Client: The target is an archaeal 4a-hydroxytetrahydrobiopterin dehydratase.

Target sequence: MMILTFGADFLSWKVIDEHHLEKNFSFEDFITALDFVNKAGQVCEEQDHHAEFILSWGSVIVKTWSHDVNSITERDYRLAEGIDGVYSNGPQR

Starting minibinder sequence: NMVVLLERTPEVRVFFIRERSLLEALRALQELVNRYGGEFLPEVSPVEDEPEGYFVVEVRLRRRPQ

This is the structural model for those sequences.
Amino acid sequence: MMILTFGADFLSWKVIDEHHLEKNFSFEDFITALDFVNKAGQVCEEQDHHAEFILSWGSVIVKTWSHDVNSITERDYRLAEGIDGVYSNGPQR
Amino acid sequence: NMVVLLERTPEVRVFFIRERSLLEALRALQELVNRYGGEFLPEVSPVEDEPEGYFVVEVRLRRRPQ
């Protein structure tokens, strides 16, 4: 098993159980991970669509699904794209 | 609109955050990390969207070893 299942910088969002999109993002420490969550949270507000954030030291797992249909919709793909943008421009530099 | 201290020992602080806004929950989380992060290592539960329209976070702060 390659370690690319978590923290890999080019890993796509995974479709889990036909229910949610999920991606693990890697960081240097807790503070940089939290900064990402704050900025991703702003994207959620801008799109009026929200994700679940699992924040750990050096890692954020993001899960998104549409609660009204309890599955993945185009809104989740749009949010995933926006959150990828935060990571690409983020302070993990 | 709530940040509650659930546990306080010499080695541990546990807080529960429950807010109607994601950004308010994240702001409360950031404030706890700013206040305690120098002496404690934070460990945070998922930031969850509850069915009742709340965002919840449990923050466990464990004292850093010397």
């Amino acid at each position: 098993m390659m370690i690319l299942t978590f923290g890999a910088d080019f890993l796509s969002w995974k479709v889990i159980d036909e229910h949610h999109l999920e991606k693990n993002f890697s960081f240097e420490d807790f503070i940089t991970a939290l900064d990402f969550v704050n900025k991703a949270g702003q994207v959620c507000e801008e799109q009026d669509h929200h994700a679940e954030f699992i924040l750990s030291w050096g890692s954020v797992i993001v899960k998104t699904w549409s609660h009204d249909v309890n599955s993945i919709t185009e809104r989740d793909y749009r949010l995933a794209e926006g959150i990828d943008g935060v990571y690409s421009n983020g302070p993990q530099r | 609109n709530m940040v509650v201290l659930l546990e306080r020992t010499p080695e541990v602080r546990v807080f529960f955050i429950r807010e109607r806004s994601l950004l308010e929950a994240l702001r409360a989380l950031q404030e706890l990390v700013n206040r305690y992060g120098g002496e404690f290592l934070p460990e945070v539960s998922p930031v969850e969207d509850e069915p009742e329209g709340y965002f919840v976070v449990e923050v466990r702060l464990r004292r850093r070893p010397q």

Consultant: Every verdict on binding here, like every structure, is computed rather than measured.

Client: What does Gln30Tyr do in the binder's first helix?

Consultant: It is predicted to diminish binding sharply. The glutamine rests against target Leu34 and forms a hydrogen bond with target Asn38, both in a helix. With tyrosine, the binder has no reliable placement on the target, perhaps because a rigid ring cannot fit where the slender amide does. The starting sequence remains the working design.

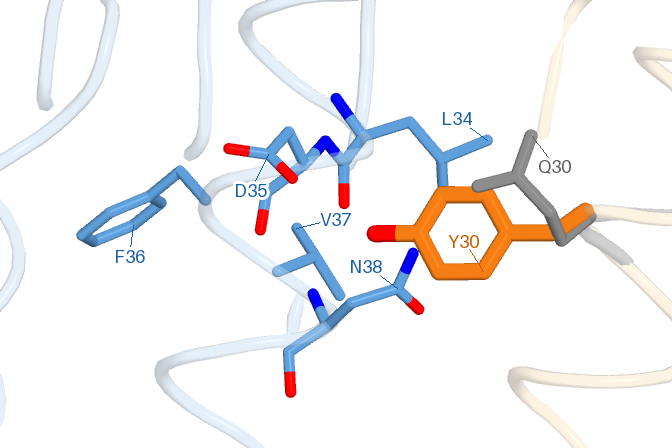
Gln30Tyr overlaid on the earlier pose, with the old side chain in gray, the new one in orange and target residues, including Leu34 and Asn38, in blue. Dashes in these pictures mark polar contacts in a single prediction; some don't hold up in repeat predictions, and the text doesn't count them.

Client: How does Gln30Phe compare with the working design?

Consultant: This substitution is also predicted to be very harmful. Phenylalanine could in principle offer a nonpolar face to target Leu34, but its side chain cannot replace the hydrogen bond to Asn38. That is only an inference, since the variant's bound position is uncertain.

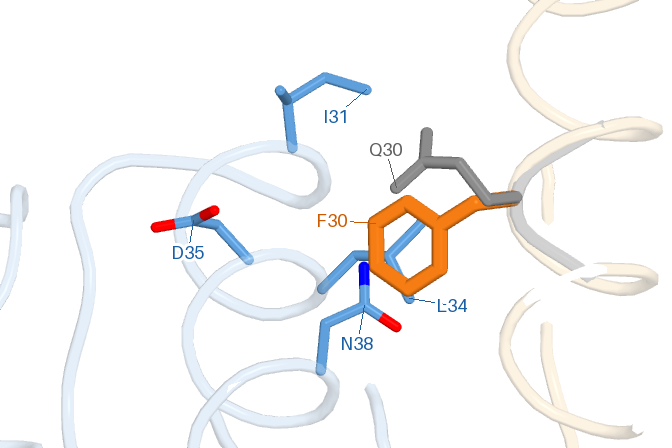
Gln30Phe laid onto the earlier pose, near target Ile31, Leu34, Asp35 and Asn38.

Client: What about Leu26Met, a turn earlier in the same helix?

Consultant: Binding is predicted to diminish greatly. Binder Leu26 makes a hydrophobic contact with target Val37, and methionine gives no dependable complex. The two side chains are similar in size, so leucine's branched, less flexible shape may be what matters.

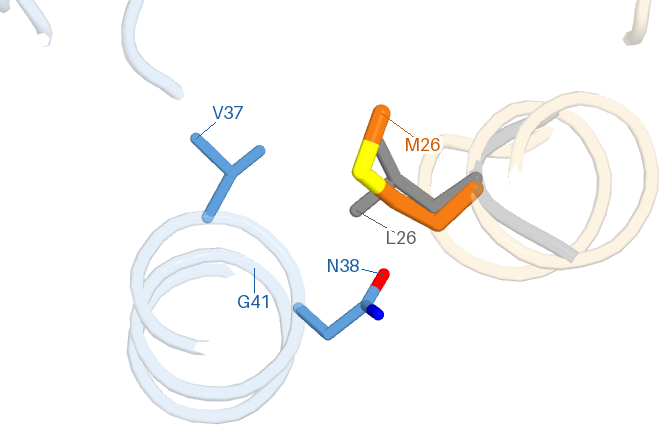
Leu26Met superimposed on the earlier pose, with target Val37, Asn38 and Gly41.

Client: And Phe55Tyr, in the binder's fifth strand?

Consultant: That step is predicted to be severely harmful. The phenylalanine lies against His50 in a target loop, whereas the tyrosine variant cannot be placed with confidence. The only addition is a hydroxyl, which may lack room or a hydrogen-bonding partner there.

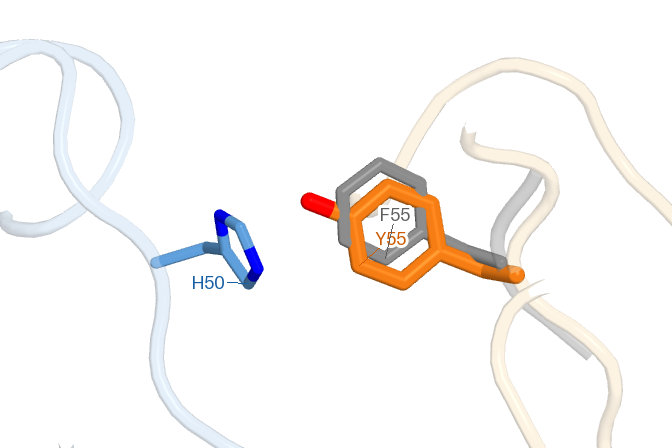
Phe55Tyr beside target His50.

Client: How does Pro42Ile fare in the third strand?

Consultant: It is predicted to diminish binding by a wide margin. Binder Pro42 sits against target Phe30, a common pairing of proline with an aromatic ring. Isoleucine is also nonpolar, yet it leaves the docking unresolved. Proline's compact shape or its restraint on the backbone may be needed.

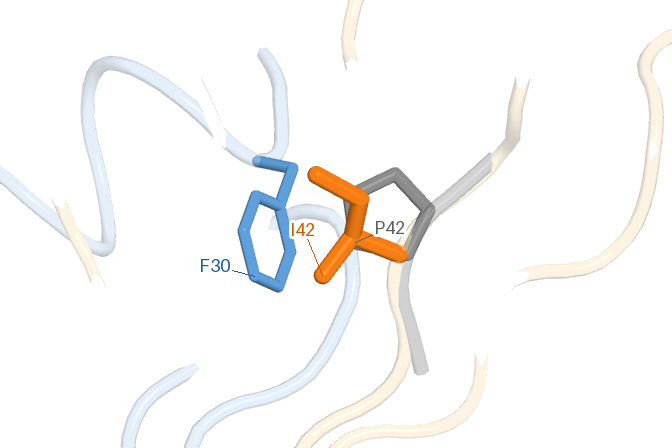
Pro42Ile overlaid on the earlier pose, next to target Phe30.

Client: What happens with Val47His, in the fourth strand?

Consultant: Histidine is predicted to be very harmful. Binder Val47 forms a backbone-to-backbone hydrogen bond with Phe53 in a target strand, and the variant has no trustworthy bound arrangement. Histidine has the same backbone groups, so its larger, more polar side chain may keep the strands from meeting.

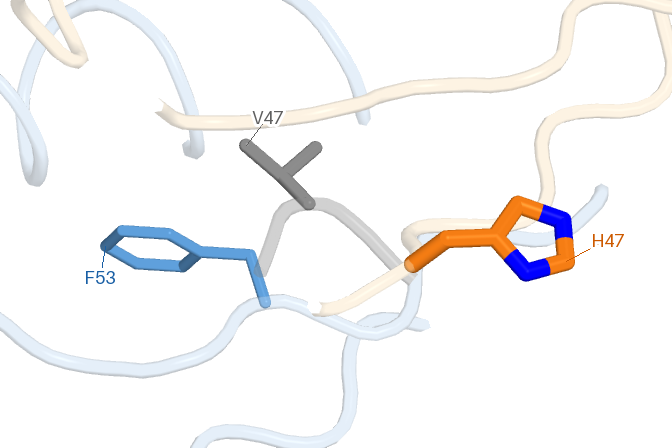
Val47His laid onto the earlier pose, beside target Phe53.

Client: Back in the helix, what does Leu26Phe do?

Consultant: It is predicted to diminish binding steeply. Leucine's contact with target Val37 gives way to an uncertain complex. Taken with the methionine result, this suggests that the site needs a particular shape as well as a hydrophobic side chain.

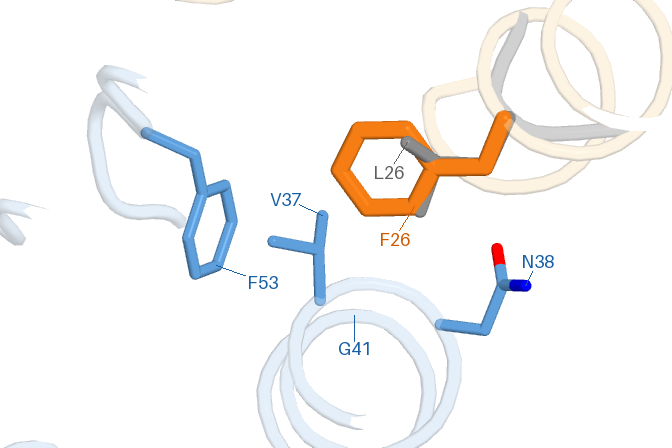
Leu26Phe superimposed on the earlier pose, among target Val37, Asn38, Gly41 and Phe53.

Client: Suppose the substitution is Gln30Arg?

Consultant: The effect is predicted to be strongly harmful. Arginine can donate hydrogen bonds, but no credible structure shows it taking over glutamine's contacts with target Leu34 and Asn38. Its extra length and positive charge may suit this spot poorly.

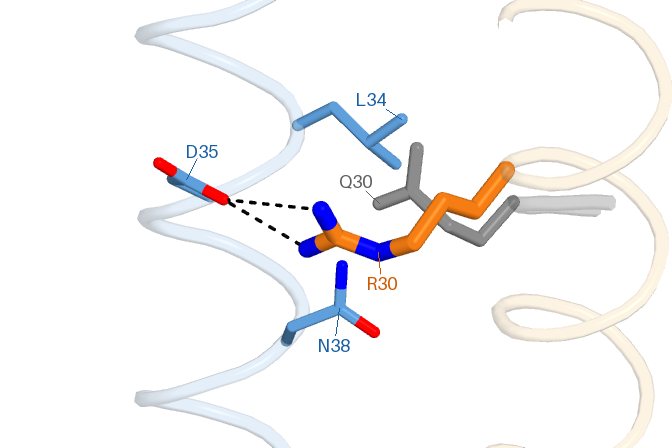
Gln30Arg with target Leu34, Asp35 and Asn38.

Client: And Gln30Leu?

Consultant: Leucine, too, is predicted to diminish binding greatly. It is close to glutamine in size and might suit target Leu34, but it has no polar group for Asn38. The binder's placement becomes unreliable, which suggests that bulk is not the only difficulty at this position.

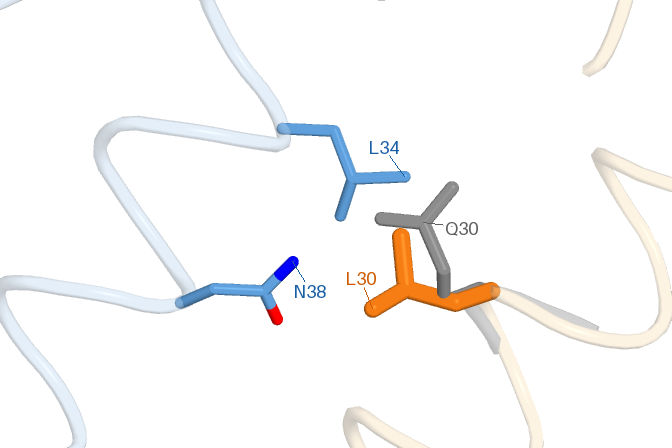
Gln30Leu overlaid on the earlier pose, near target Leu34 and Asn38.

Client: What comes of Leu41Val, in the binder's third strand?

Consultant: This step is predicted to boost binding. Leucine only grazes target Trp57, and valine makes no consistent contact with the target, so the contacts do not explain the gain. Valine branches close to the backbone and generally favors strands, so it might steady the segment carrying binder Pro42 and Val44, which both meet target Phe30. Val41 enters the working design.

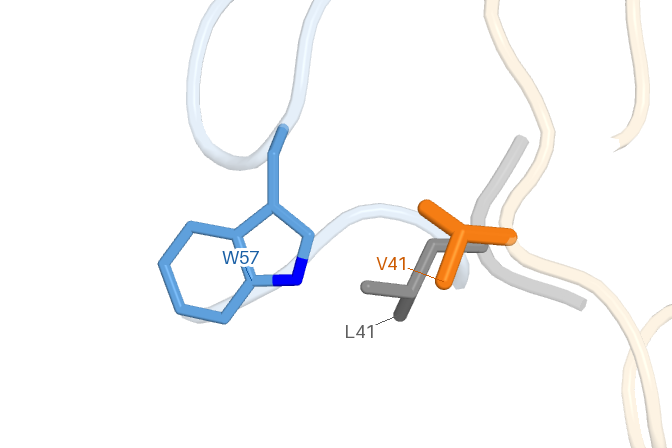
Leu41Val shown with target Trp57.

Client: On that background, how does Leu23Glu do in the first helix?

Consultant: It is predicted to be highly harmful. Binder Leu23 lies across Gly41, Gln42 and Glu45 of the target helix, where glycine's lack of a side chain leaves room for a close approach. Glutamate yields no convincing complex, plausibly because it removes nonpolar cover and brings a negative charge toward target Glu45.

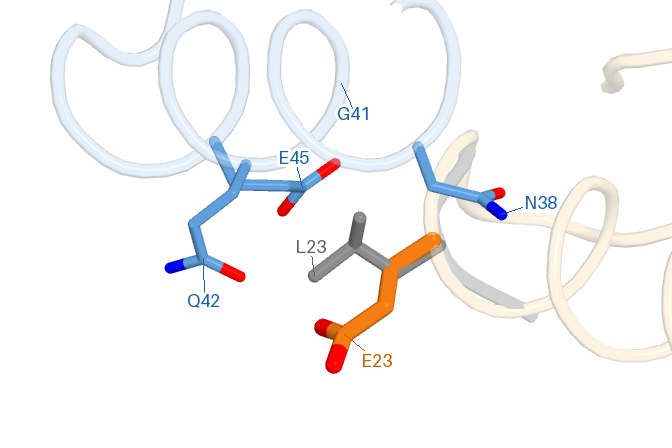
Leu23Glu laid onto the earlier pose, with target Asn38, Gly41, Gln42 and Glu45.

Client: What about Val47Phe?

Consultant: Phenylalanine is predicted to diminish binding drastically. With the docking in doubt, the backbone bond that valine makes to target Phe53 can no longer be assumed. Both a polar and a nonpolar ring fare badly here, which points toward bulk or the loss of valine's branching as the cause.

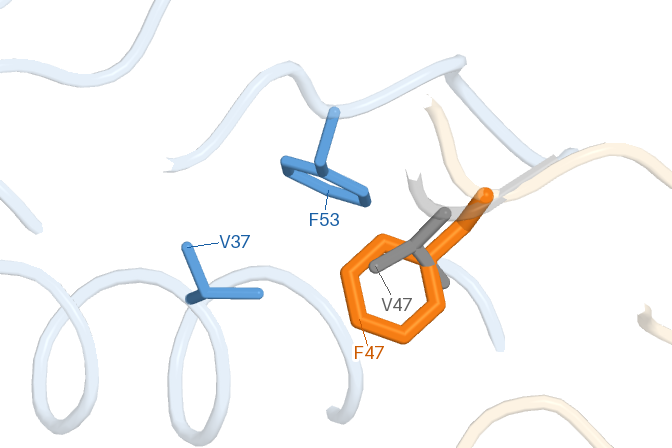
Val47Phe near target Val37 and Phe53.

Client: How does Leu23Ala turn out?

Consultant: It is predicted to be very harmful. Where leucine covers target Gly41, Gln42 and Glu45, alanine merely brushes Glu45. No charge is introduced this time, so lost nonpolar packing is a likely explanation for both substitutions at this position. The working design keeps Leu23.

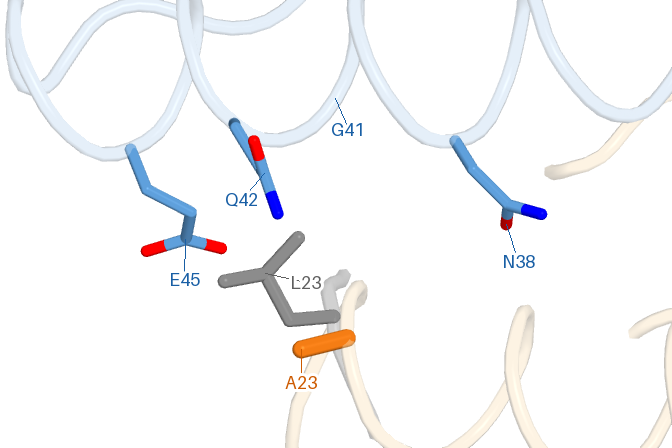
Leu23Ala opposite target Asn38, Gly41, Gln42 and Glu45.

Client: And Val47Ile?

Consultant: Isoleucine is predicted to be helpful. It preserves valine's backbone hydrogen bond with target Phe53 and now also nestles against that residue. It has the same branching near the backbone and one more carbon, which seems to give useful reach without the bulk of a ring. The working design now carries Val41 and Ile47.

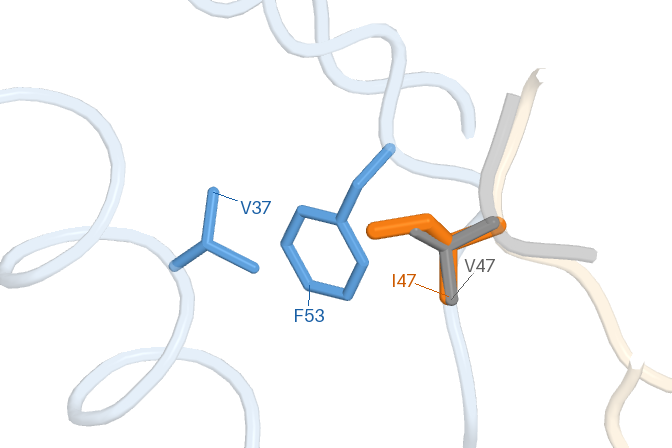
Val47Ile alongside target Val37 and Phe53.

Client: With those in place, what does Gln30Trp do?

Consultant: Binding is predicted to diminish sharply. Glutamine's contacts with target Leu34 and Asn38 give way to a complex too uncertain to interpret. Tryptophan does have a hydrogen-bond donor, but it is fixed in a large double ring that probably cannot mimic the amide.

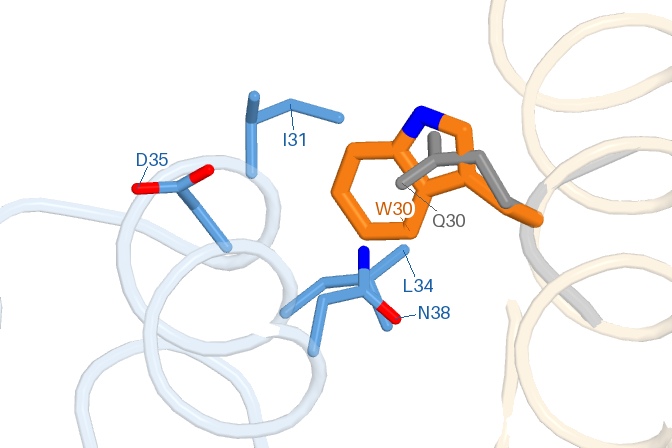
Gln30Trp superimposed on the earlier pose, near target Ile31, Leu34, Asp35 and Asn38.

Client: How does Gln30Arg fare in this version of the working design?

Consultant: Once again it is predicted to be strongly harmful, and the binder has no dependable position. The substitutions at binder positions 41 and 47 apparently cannot make up for losing glutamine's fit against target Leu34 and Asn38.

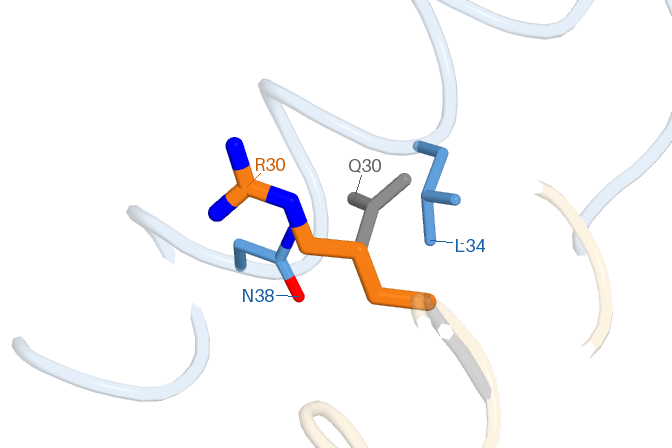
Gln30Arg overlaid on the earlier pose, beside target Leu34 and Asn38.

Client: What about Val33Met, further along the helix?

Consultant: It is predicted to diminish binding, though less severely than the other losses so far. Methionine touches target Phe30 and Leu34 just as valine does, but binder Gln30 loses its contact with Leu34. The longer side chain may disturb the fit of its neighbor one turn away. Val33 stays.

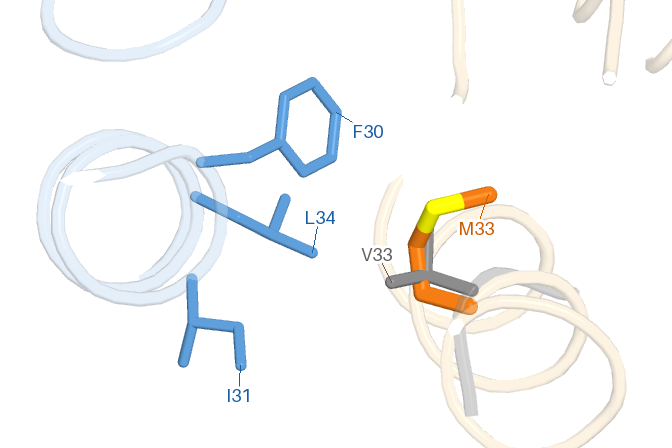
Val33Met with target Phe30, Ile31 and Leu34.

Client: What is the result of Gln30Glu?

Consultant: This substitution is predicted to be very harmful. Glutamate has nearly glutamine's shape and keeps both the contact with target Leu34 and the hydrogen bond to Asn38, although binder Val33 loses its own contact with Leu34. Those contacts hardly explain so large a drop. A negative charge may be costly when partly shielded from water, especially with target Asp35 nearby.

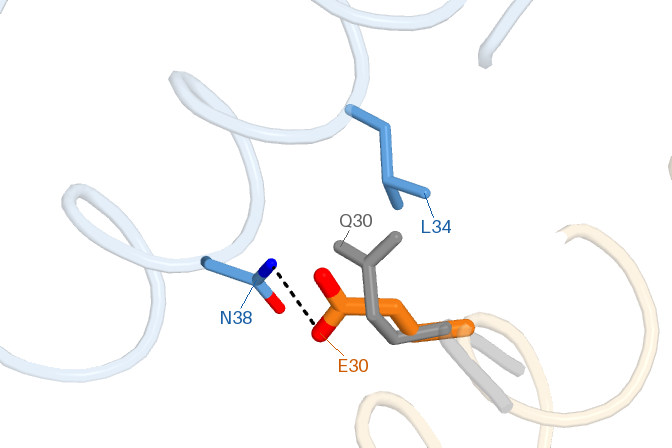
Gln30Glu next to target Leu34 and Asn38.

Client: And Asp49Glu, in the binder's fourth strand?

Consultant: That step is predicted to boost binding. Aspartate only skims target His67, while glutamate lightly touches both His50 and His67, which lie in loops. The extra carbon may bring the same charge into better reach of the histidines, but such faint contacts make this a tentative explanation. Glu49 joins the working design.

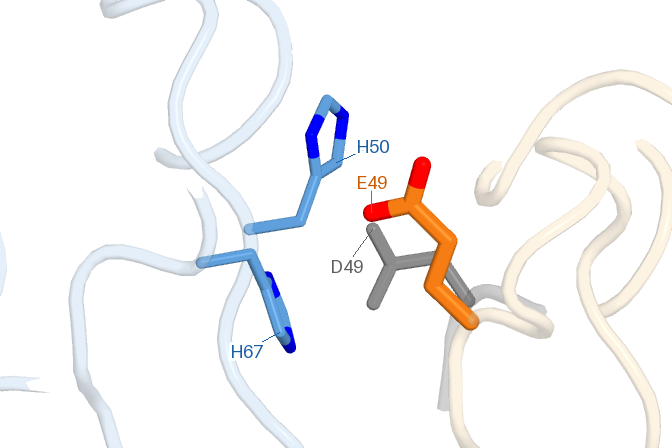
Asp49Glu near target His50 and His67.

Client: Which variant ranks highest overall?

Consultant: The one combining Leu41Val, Val47Ile and Asp49Glu. Together they are predicted to boost binding greatly over the starting design, and the interface is modelled with confidence.

Its sequence is: NMVVLLERTPEVRVFFIRERSLLEALRALQELVNRYGGEFVPEVSPIEEEPEGYFVVEVRLRRRPQ

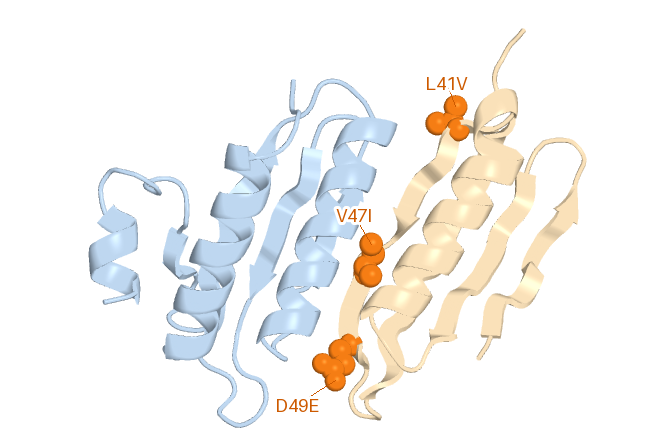
The whole final complex, with the target in pale blue, the binder in pale orange and the side chains changed by Leu41Val, Val47Ile and Asp49Glu as orange spheres.

Client: So what does this target want from a binder?

Consultant: The predictions favor a binder helix that lays closely fitted nonpolar side chains along the target's helix. Binder Leu22 meets target Cys44 and His50, Leu23 covers target Gly41, Gln42 and Glu45, and Leu26 meets target Val37. Binder Leu29 and Val33 share target Leu34, with Val33 also reaching Phe30. Among these, position 30 calls for glutamine, a neutral amide that touches target Leu34 while hydrogen bonding to Asn38.

Beyond the helix, they favor binder Pro42 and Val44 against target Phe30, Pro46 against target Glu52 and Ile54, and Phe55 against target His50. At position 47, isoleucine does best, adding packing to the backbone bond with target Phe53. At the margins, binder Val41 and Glu49 are preferred, for less certain reasons. Binder Glu48 touches target Glu52 despite their like charges, but no step varies it, or Leu22, Leu29, Val44 or Pro46, so the best side chains there remain open.

The predictions argue against rings at binder positions 26, 30 and 47, methionine at 26 or 33, a small or acidic residue at 23, and a charged or purely nonpolar one at 30. They also disfavor isoleucine at 42 and tyrosine at 55. Even similar side chains can be costly at these contacts, and the changes they favor add or remove a single carbon while keeping the residue's chemistry.